# Side-chain swaps in a minibinder against Bugula neritina HPGDS

This site on HPGDS from Bugula neritina mixes aromatic and aliphatic side chains with charged groups and exposed backbone. A binder must cover the nonpolar surface while finding partners for the polar groups it takes out of water.

Target sequence: MAAPQYKLTYFDVRGRGEAARLMFALAKQDFEDQRIQGGLATVKSTTPQGFLPVLETNEGKISQTTAINTYIAEKFGFMPDTAYEKAQAISVMLTLNDLTGRISSQLYMPLVYKVMPVPEDVEEKKKTLAEEINTCLAFIENLSNSGSKFIFSDKISVADIFLFTIMETQRQVLPELNSDNEWFLKSV

Starting 66-residue minibinder: SSSERAEEAKRLIKEYKRKLKKTKTFEEVDKVADEAYRIAYSRPELILVFLRLVFKADKRVGRELR

Folding the sequences together gives this model.
């Protein structure tokens, strides 16, 4: 069996690596899913910027979650069609990436992975992050086409995929999200 | 077939609605959510549907635990 054309390196969590994994699976594209078990230090020198995730391709390594997701989405048909929609998909991903970073450092690392002390103001941090999530959902709702199955159209895009993975990640620490966002709460 | 795939999707939605309605703790929601999440890897049409079902279950459970 030939080595896969793509190799994704990330921690052994869903997190910011998961949208890439999902897009490869949906495209039926083989890839090496390298999940490190130790800390970043074990692989840091092999990364372009000292951070994960990293996608290795036959053209070289790509770092930064949004850049990786954009590359895969363009290559495998998960970018929306128009220049405006592509820009807004990237905007959604950057917004959610910032939020995910704060959720991870403030809540996941202390509460789920228990590799940092629980902050004394953890309940205040939860409240603030829940408000930020609701603000992000309102932003996404404002971008959405009324009546569309997904954010931009009836065809799934990288923005929907990243939203899905981020919302599943945050629920482990903020399962009781007090949102009245109608787009997000639509009946099925 | 396309028709069979659509009918399976409807059955899956109904099944996970029922499973989620029975949950009483966030841990129980997590277990059902993880099952539904794995289905999304082959059924992209279900991604947002399952996300919404899980979110509604989280809200109900949180309300009931208070």
């Amino acid at each position: 069996m030939a080595a896969p054309q793509y190799k994704l390196t990330y921690f052994d969590v869903r997190g910011r690596g998961e949208a890439a994994r999902l897009m490869f699976a949906l495209a039926k594209q083989d890839f090496e899913d390298q999940r490190i078990q130790g800390g970043l230090a074990t692989v840091k020198s092999t990364t372009p910027q000292g951070f994960l995730p990293v996608l290795e391709t036959n053209e070289g390594k790509i770092s930064q979650t949004t850049a990786i997701n954009t590359y895969i989405a363009e290559k495998f048909g998960f970018m929306p069609d128009t220049a405006y929609e592509k820009a807004q998909a990237i905007s959604v991903m950057l917004t959610l990436n910032d939020l995910t970073g704060r959720i991870s450092s403030q809540l996941y690392m202390p509460l789920v992975y228990k590799v940092m002390p629980v902050p004394e103001d953890v309940e205040e941090k939860k409240k603030t992050l829940a408000e930020e999530i609701n603000t992000c959902l309102a932003f996404i709702e404002n971008l959405s086409n009324s009546g569309s199955k997904f954010i931009f159209s009836d065809k799934i895009s990288v923005a929907d995929i990243f939203l899905f993975t981020i919302m599943e990640t945050q629920r482990q620490v903020l399962p009781e999200l007090n949102s009245d966002n109608e787009w997000f709460l639509k009946s099925v | 077939s396309s028709s069979e795939r659509a009918e399976e999707a409807k059955r899956l939605i109904k099944e996970y609605k029922r499973k989620l309605k029975k949950t009483k703790t966030f841990e129980e929601v997590d277990k059902v959510a993880d099952e539904a999440y794995r289905i999304a890897y082959s059924r992209p049409e279900l991604i947002l549907v399952f996300l919404r079902l899980v979110f509604k279950a989280d809200k109900r459970v949180g309300r009931e635990l208070r």

All structures here are computational predictions, and every outcome comes from scoring their interfaces, not from measurement. Each variant is built on and compared with the reference, the best design so far. Swaps always refer to the binder.

## Helix 3 and the flanking charges

L48T/D58R changes a leucine lying against target F150 and an aspartate that pairs with target R171 and touches P175. The variant underperforms badly in silico. No reliable pose emerges. Repulsion from R171 and a smaller nonpolar surface at position 48 are both plausible causes.

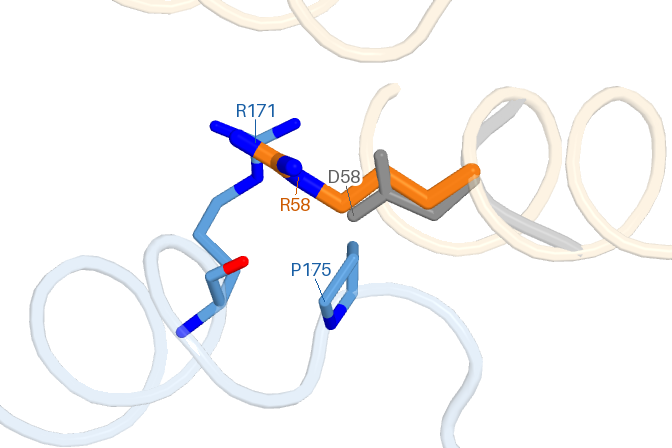
D58R laid onto the reference pose near target R171 and P175, with the old side chain gray, the new one orange and target residues blue. Each close-up shows one of several predicted models, with close polar atoms joined by dashes; only those that persist from model to model count as bonds in the text.

R52L replaces an arginine that hydrogen-bonds to the backbone of target W183 and F184, rests against F184 and lies near the like-charged K186. The modelled interaction gets weaker. Leucine only grazes target L185, and the pose shifts, taking binder Y37 and I47 off target F164. The backbone bonds apparently outweigh any repulsion.

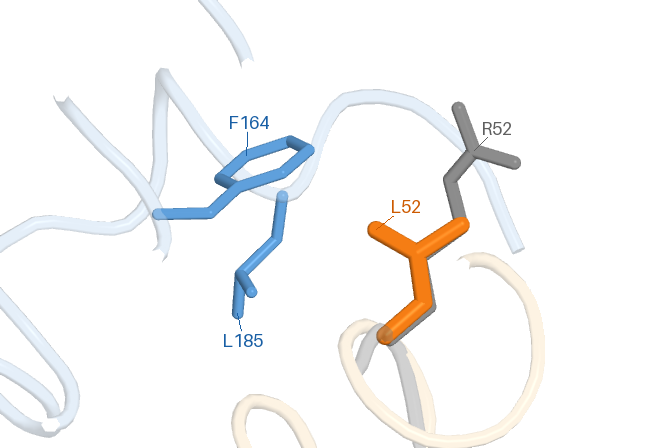
R52L in the variant's pose, with target F164 and L185.

K56E reverses the charge of a lysine that bonds to the backbone of target L185 and K186. The swap is predicted to be harmful. Glutamate finds no lasting partner and the binder shifts, probably because a carboxylate cannot donate hydrogen bonds to backbone carbonyls.

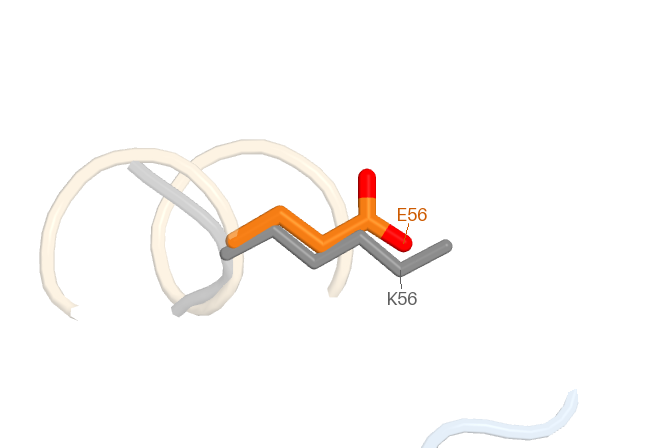
K56E, with the reference binder laid onto the variant's pose.

On helix 2, D30W replaces an aspartate that forms a salt bridge with target R171. This variant underperforms in silico. Tryptophan lies against target Q172, a contact that seems not to repay the lost charge pair.

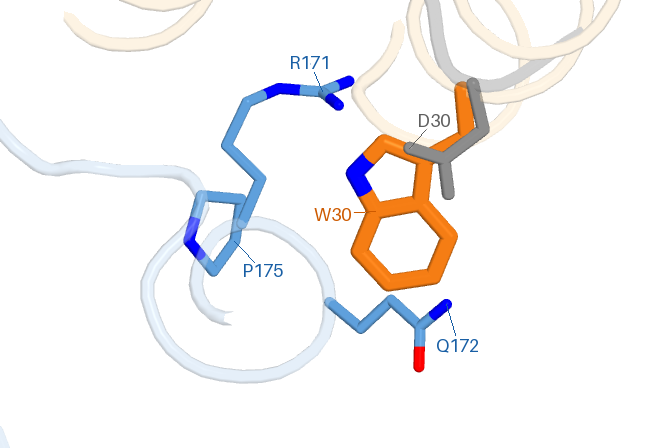
D30W with target R171, Q172 and P175.

## The central patch and the target's C-terminal end

L51Q/F55Q alters two nonpolar residues: L51 meets target F164, M167 and F184, while F55 meets target L177, F184 and L185. The modelled interaction becomes far weaker. The binder cannot be placed with confidence, likely because burying amides against this oily surface is costly, though the two effects cannot be separated.

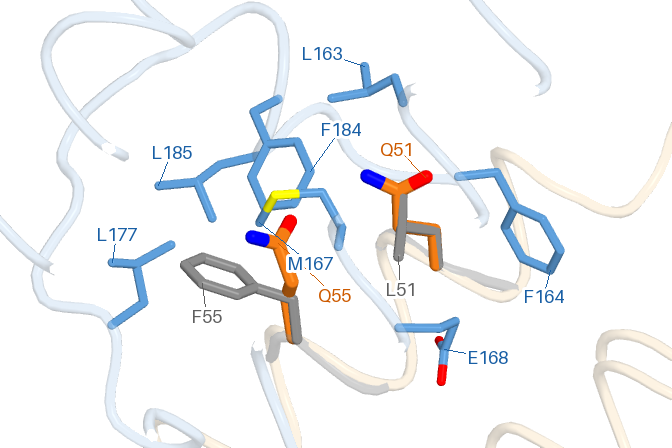
L51Q/F55Q laid onto the reference pose, with target L163, F164, M167, E168, L177, F184 and L185.

R52V puts a short, branched side chain in place of the arginine bonded to target W183 and F184. It is predicted to be harmful. Valine reaches target V188, but the pose shifts and binder Y37 and I47 again leave target F164. Like leucine, it lacks the donors that appear to hold helix 3 in register.

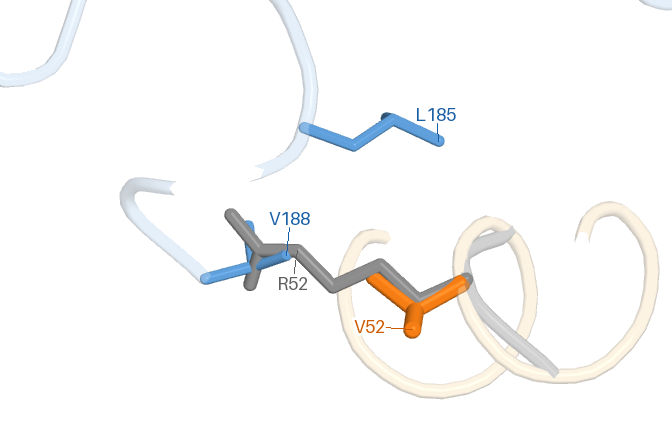
R52V in the variant's pose, with target L185 and V188.

I13Y changes a helix 1 residue with no consistent target contact. The variant outperforms the starting design in silico and becomes the reference. Tyrosine touches target V188, suggesting that its longer reach extends the interface.

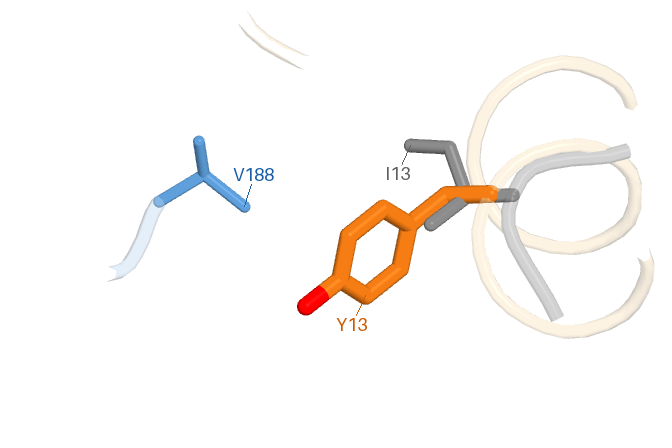
I13Y with target V188.

## Along helix 3

In L48Y/K56R, the original leucine touches target F150, and the lysine rests against target L185 and bonds to its backbone. The pair is predicted to be harmless, with no clear gain, and is not kept. Y48 contacts target F150, D160 and L163 and hydrogen-bonds to D160. R56 keeps the backbone bond but loses the packing, so a gain and a loss may cancel.

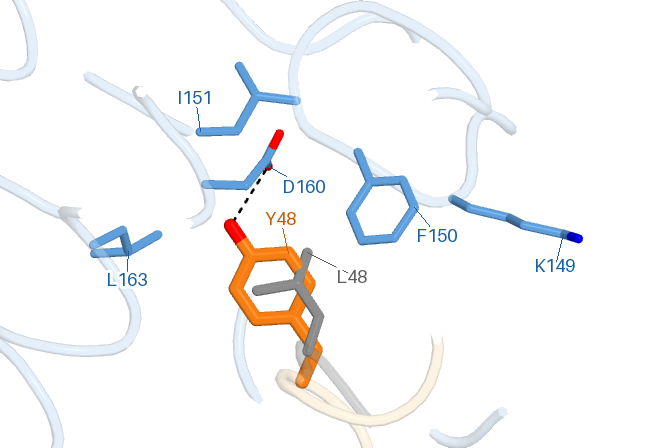
L48Y with target K149, F150, I151, D160 and L163.

I47H replaces an isoleucine nestled against target I156 and F164. The modelled interaction weakens sharply. Histidine meets target L22 instead, and in the shifted pose binder Y37 loses target E18 and F164. A flat, polar ring probably fits this nonpolar spot poorly.

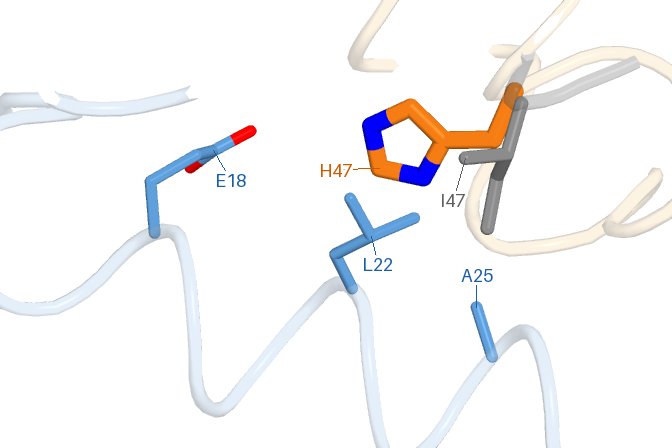
I47H in the variant's pose, with target E18, L22 and A25.

L48Y/V54T changes the leucine on target F150 together with a valine against target R171. The combination is predicted to be helpful, and both swaps join I13Y in the reference. Y48 again adds target L163 and the hydrogen bond to D160, T54 stays against R171, and binder L53 gains target V188. The tyrosine's contacts offer an explanation, but threonine may also suit its charged neighbour, and neither swap is tested alone.

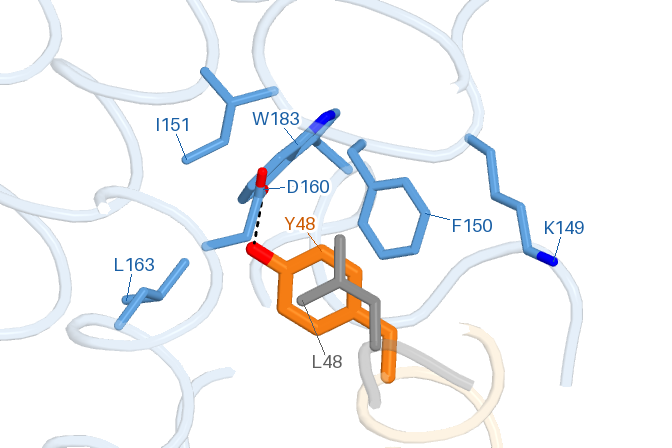
L48Y with target K149, F150, I151, D160, L163 and W183.

F55Q/D58N replaces a ring that now touches target M167, R171, N178, F184 and L185, and an aspartate that pairs with target R171, touches P175 and bonds to N178. In silico, the variant underperforms by a wide margin. The binder shifts: Q55 meets target F164, S187 and V188, bonding to the S187 backbone, while N58 rests against target R171 and F184. These contacts presumably cannot replace both aromatic packing and a salt bridge.

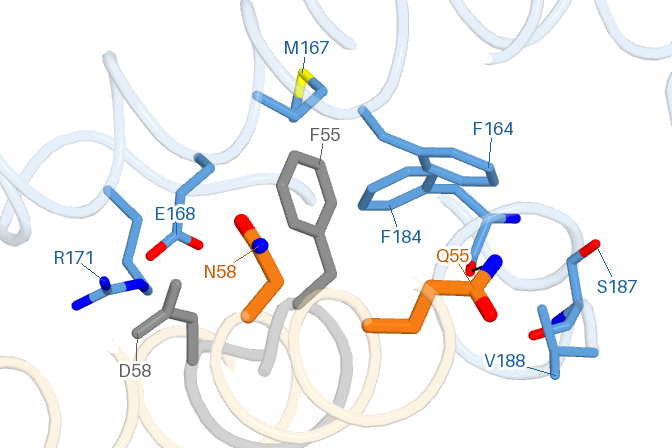
F55Q/D58N in the variant's pose, with target F164, M167, E168, R171, F184, S187 and V188.

## Around target E18 and D160

Y41S/R52K shortens two side chains. Y41 hydrogen-bonds to target E18 and covers L22 and A25, while R52 bonds to the backbone of target W183 and F184 and lies along F184, L185, K186 and V188. The pair is predicted to be very harmful. In a shifted pose, S41 merely brushes target R35, and K52 sits near the like-charged target K149. Keeping the positive charge does not preserve the backbone bonds here, although the missing ring could itself drive the shift.

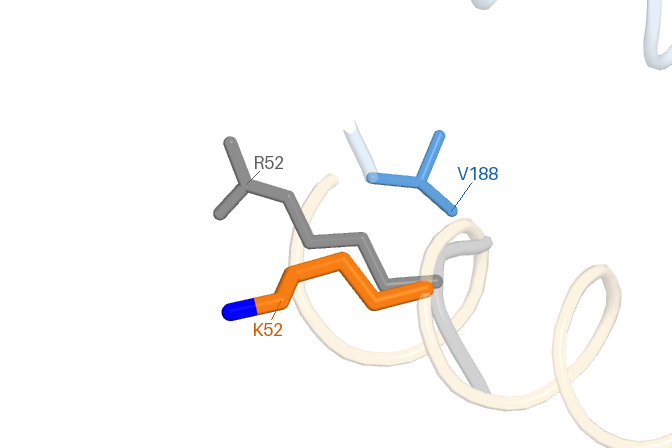
R52K in the variant's pose, with target V188.

Y48H exchanges the tyrosine that contacts target F150, D160 and L163 for a smaller ring. The modelled interaction gets much weaker. Histidine retains only F150, binder R52 loses its bond to target F184, and binder L53 leaves target V188. Leucine also reaches only F150 in earlier designs, so histidine's polarity may add to the cost of its shorter reach.

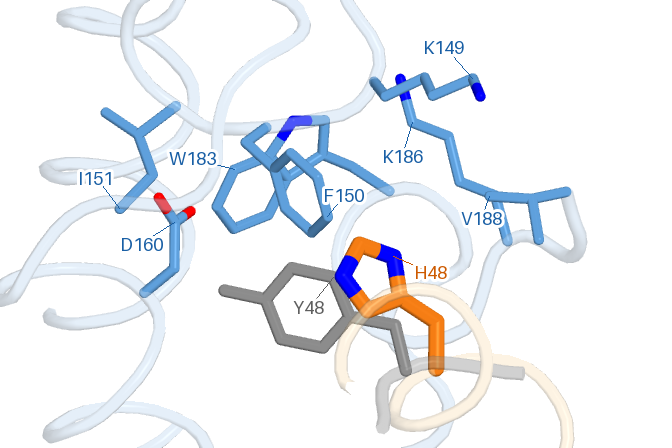
Y48H with target K149, F150, I151, D160, W183, K186 and V188.

Y41G removes the side chain that engages target E18, L22 and A25. The variant greatly underperforms in silico. The binder adopts a different pose, with G41 skimming target S148 and K149. The tyrosine likely anchors helix 2, and glycine may also loosen that helix.

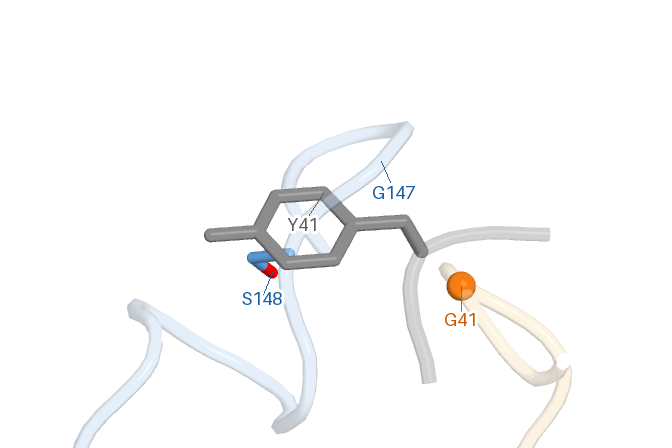
Y41G in the variant's pose, with target G147 and S148.

Y48M/K59R changes the tyrosine bonded to target D160 and a lysine that pairs with target D180 and bonds to the backbone of N178 and S179. These swaps are predicted to be strongly harmful. Methionine touches target F150 and F184, while arginine makes only glancing contact with target D180 and L185. Polar contacts vanish at both positions, and either loss could be responsible.

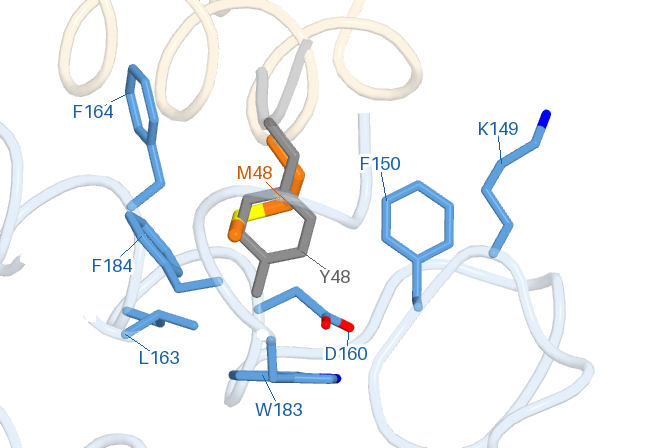
Y48M with target K149, F150, D160, L163, F164, W183 and F184.

## The whole interface

The best design is I13Y/L48Y/V54T, which far outperforms the start in silico and has a confidently predicted interface.

Final sequence: SSSERAEEAKRLYKEYKRKLKKTKTFEEVDKVADEAYRIAYSRPELIYVFLRLTFKADKRVGRELR

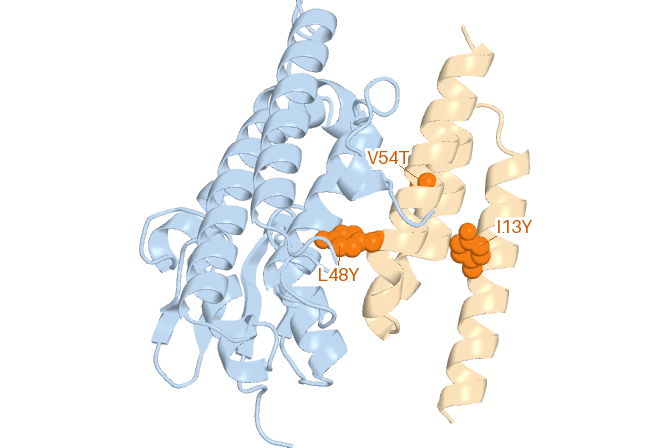
The final complex, with the target pale blue, the binder pale orange and side chains that differ from the start as orange spheres.

The predictions favor a nonpolar centre, with binder I47, L51 and F55 covering target I156, F164, M167, F184 and L185. Beside it, they favor tyrosines that both pack and hydrogen-bond to an acid: binder Y41 with target E18, and binder Y48 with target D160. Binder T54 is supported only alongside Y48. Tyrosine is also preferred at binder position 13, though its target contact does not persist in the final model, leaving the reason uncertain.

Around the rim, the models favor acids at binder positions 30 and 58 facing target R171, and donors for the target's C-terminal backbone, namely binder R52 and, less directly supported, K56 and K59. They argue against polar groups in the centre, smaller side chains at 41 or 48, aliphatic ones at 52, an acid at 56, and trading a salt bridge for bulk.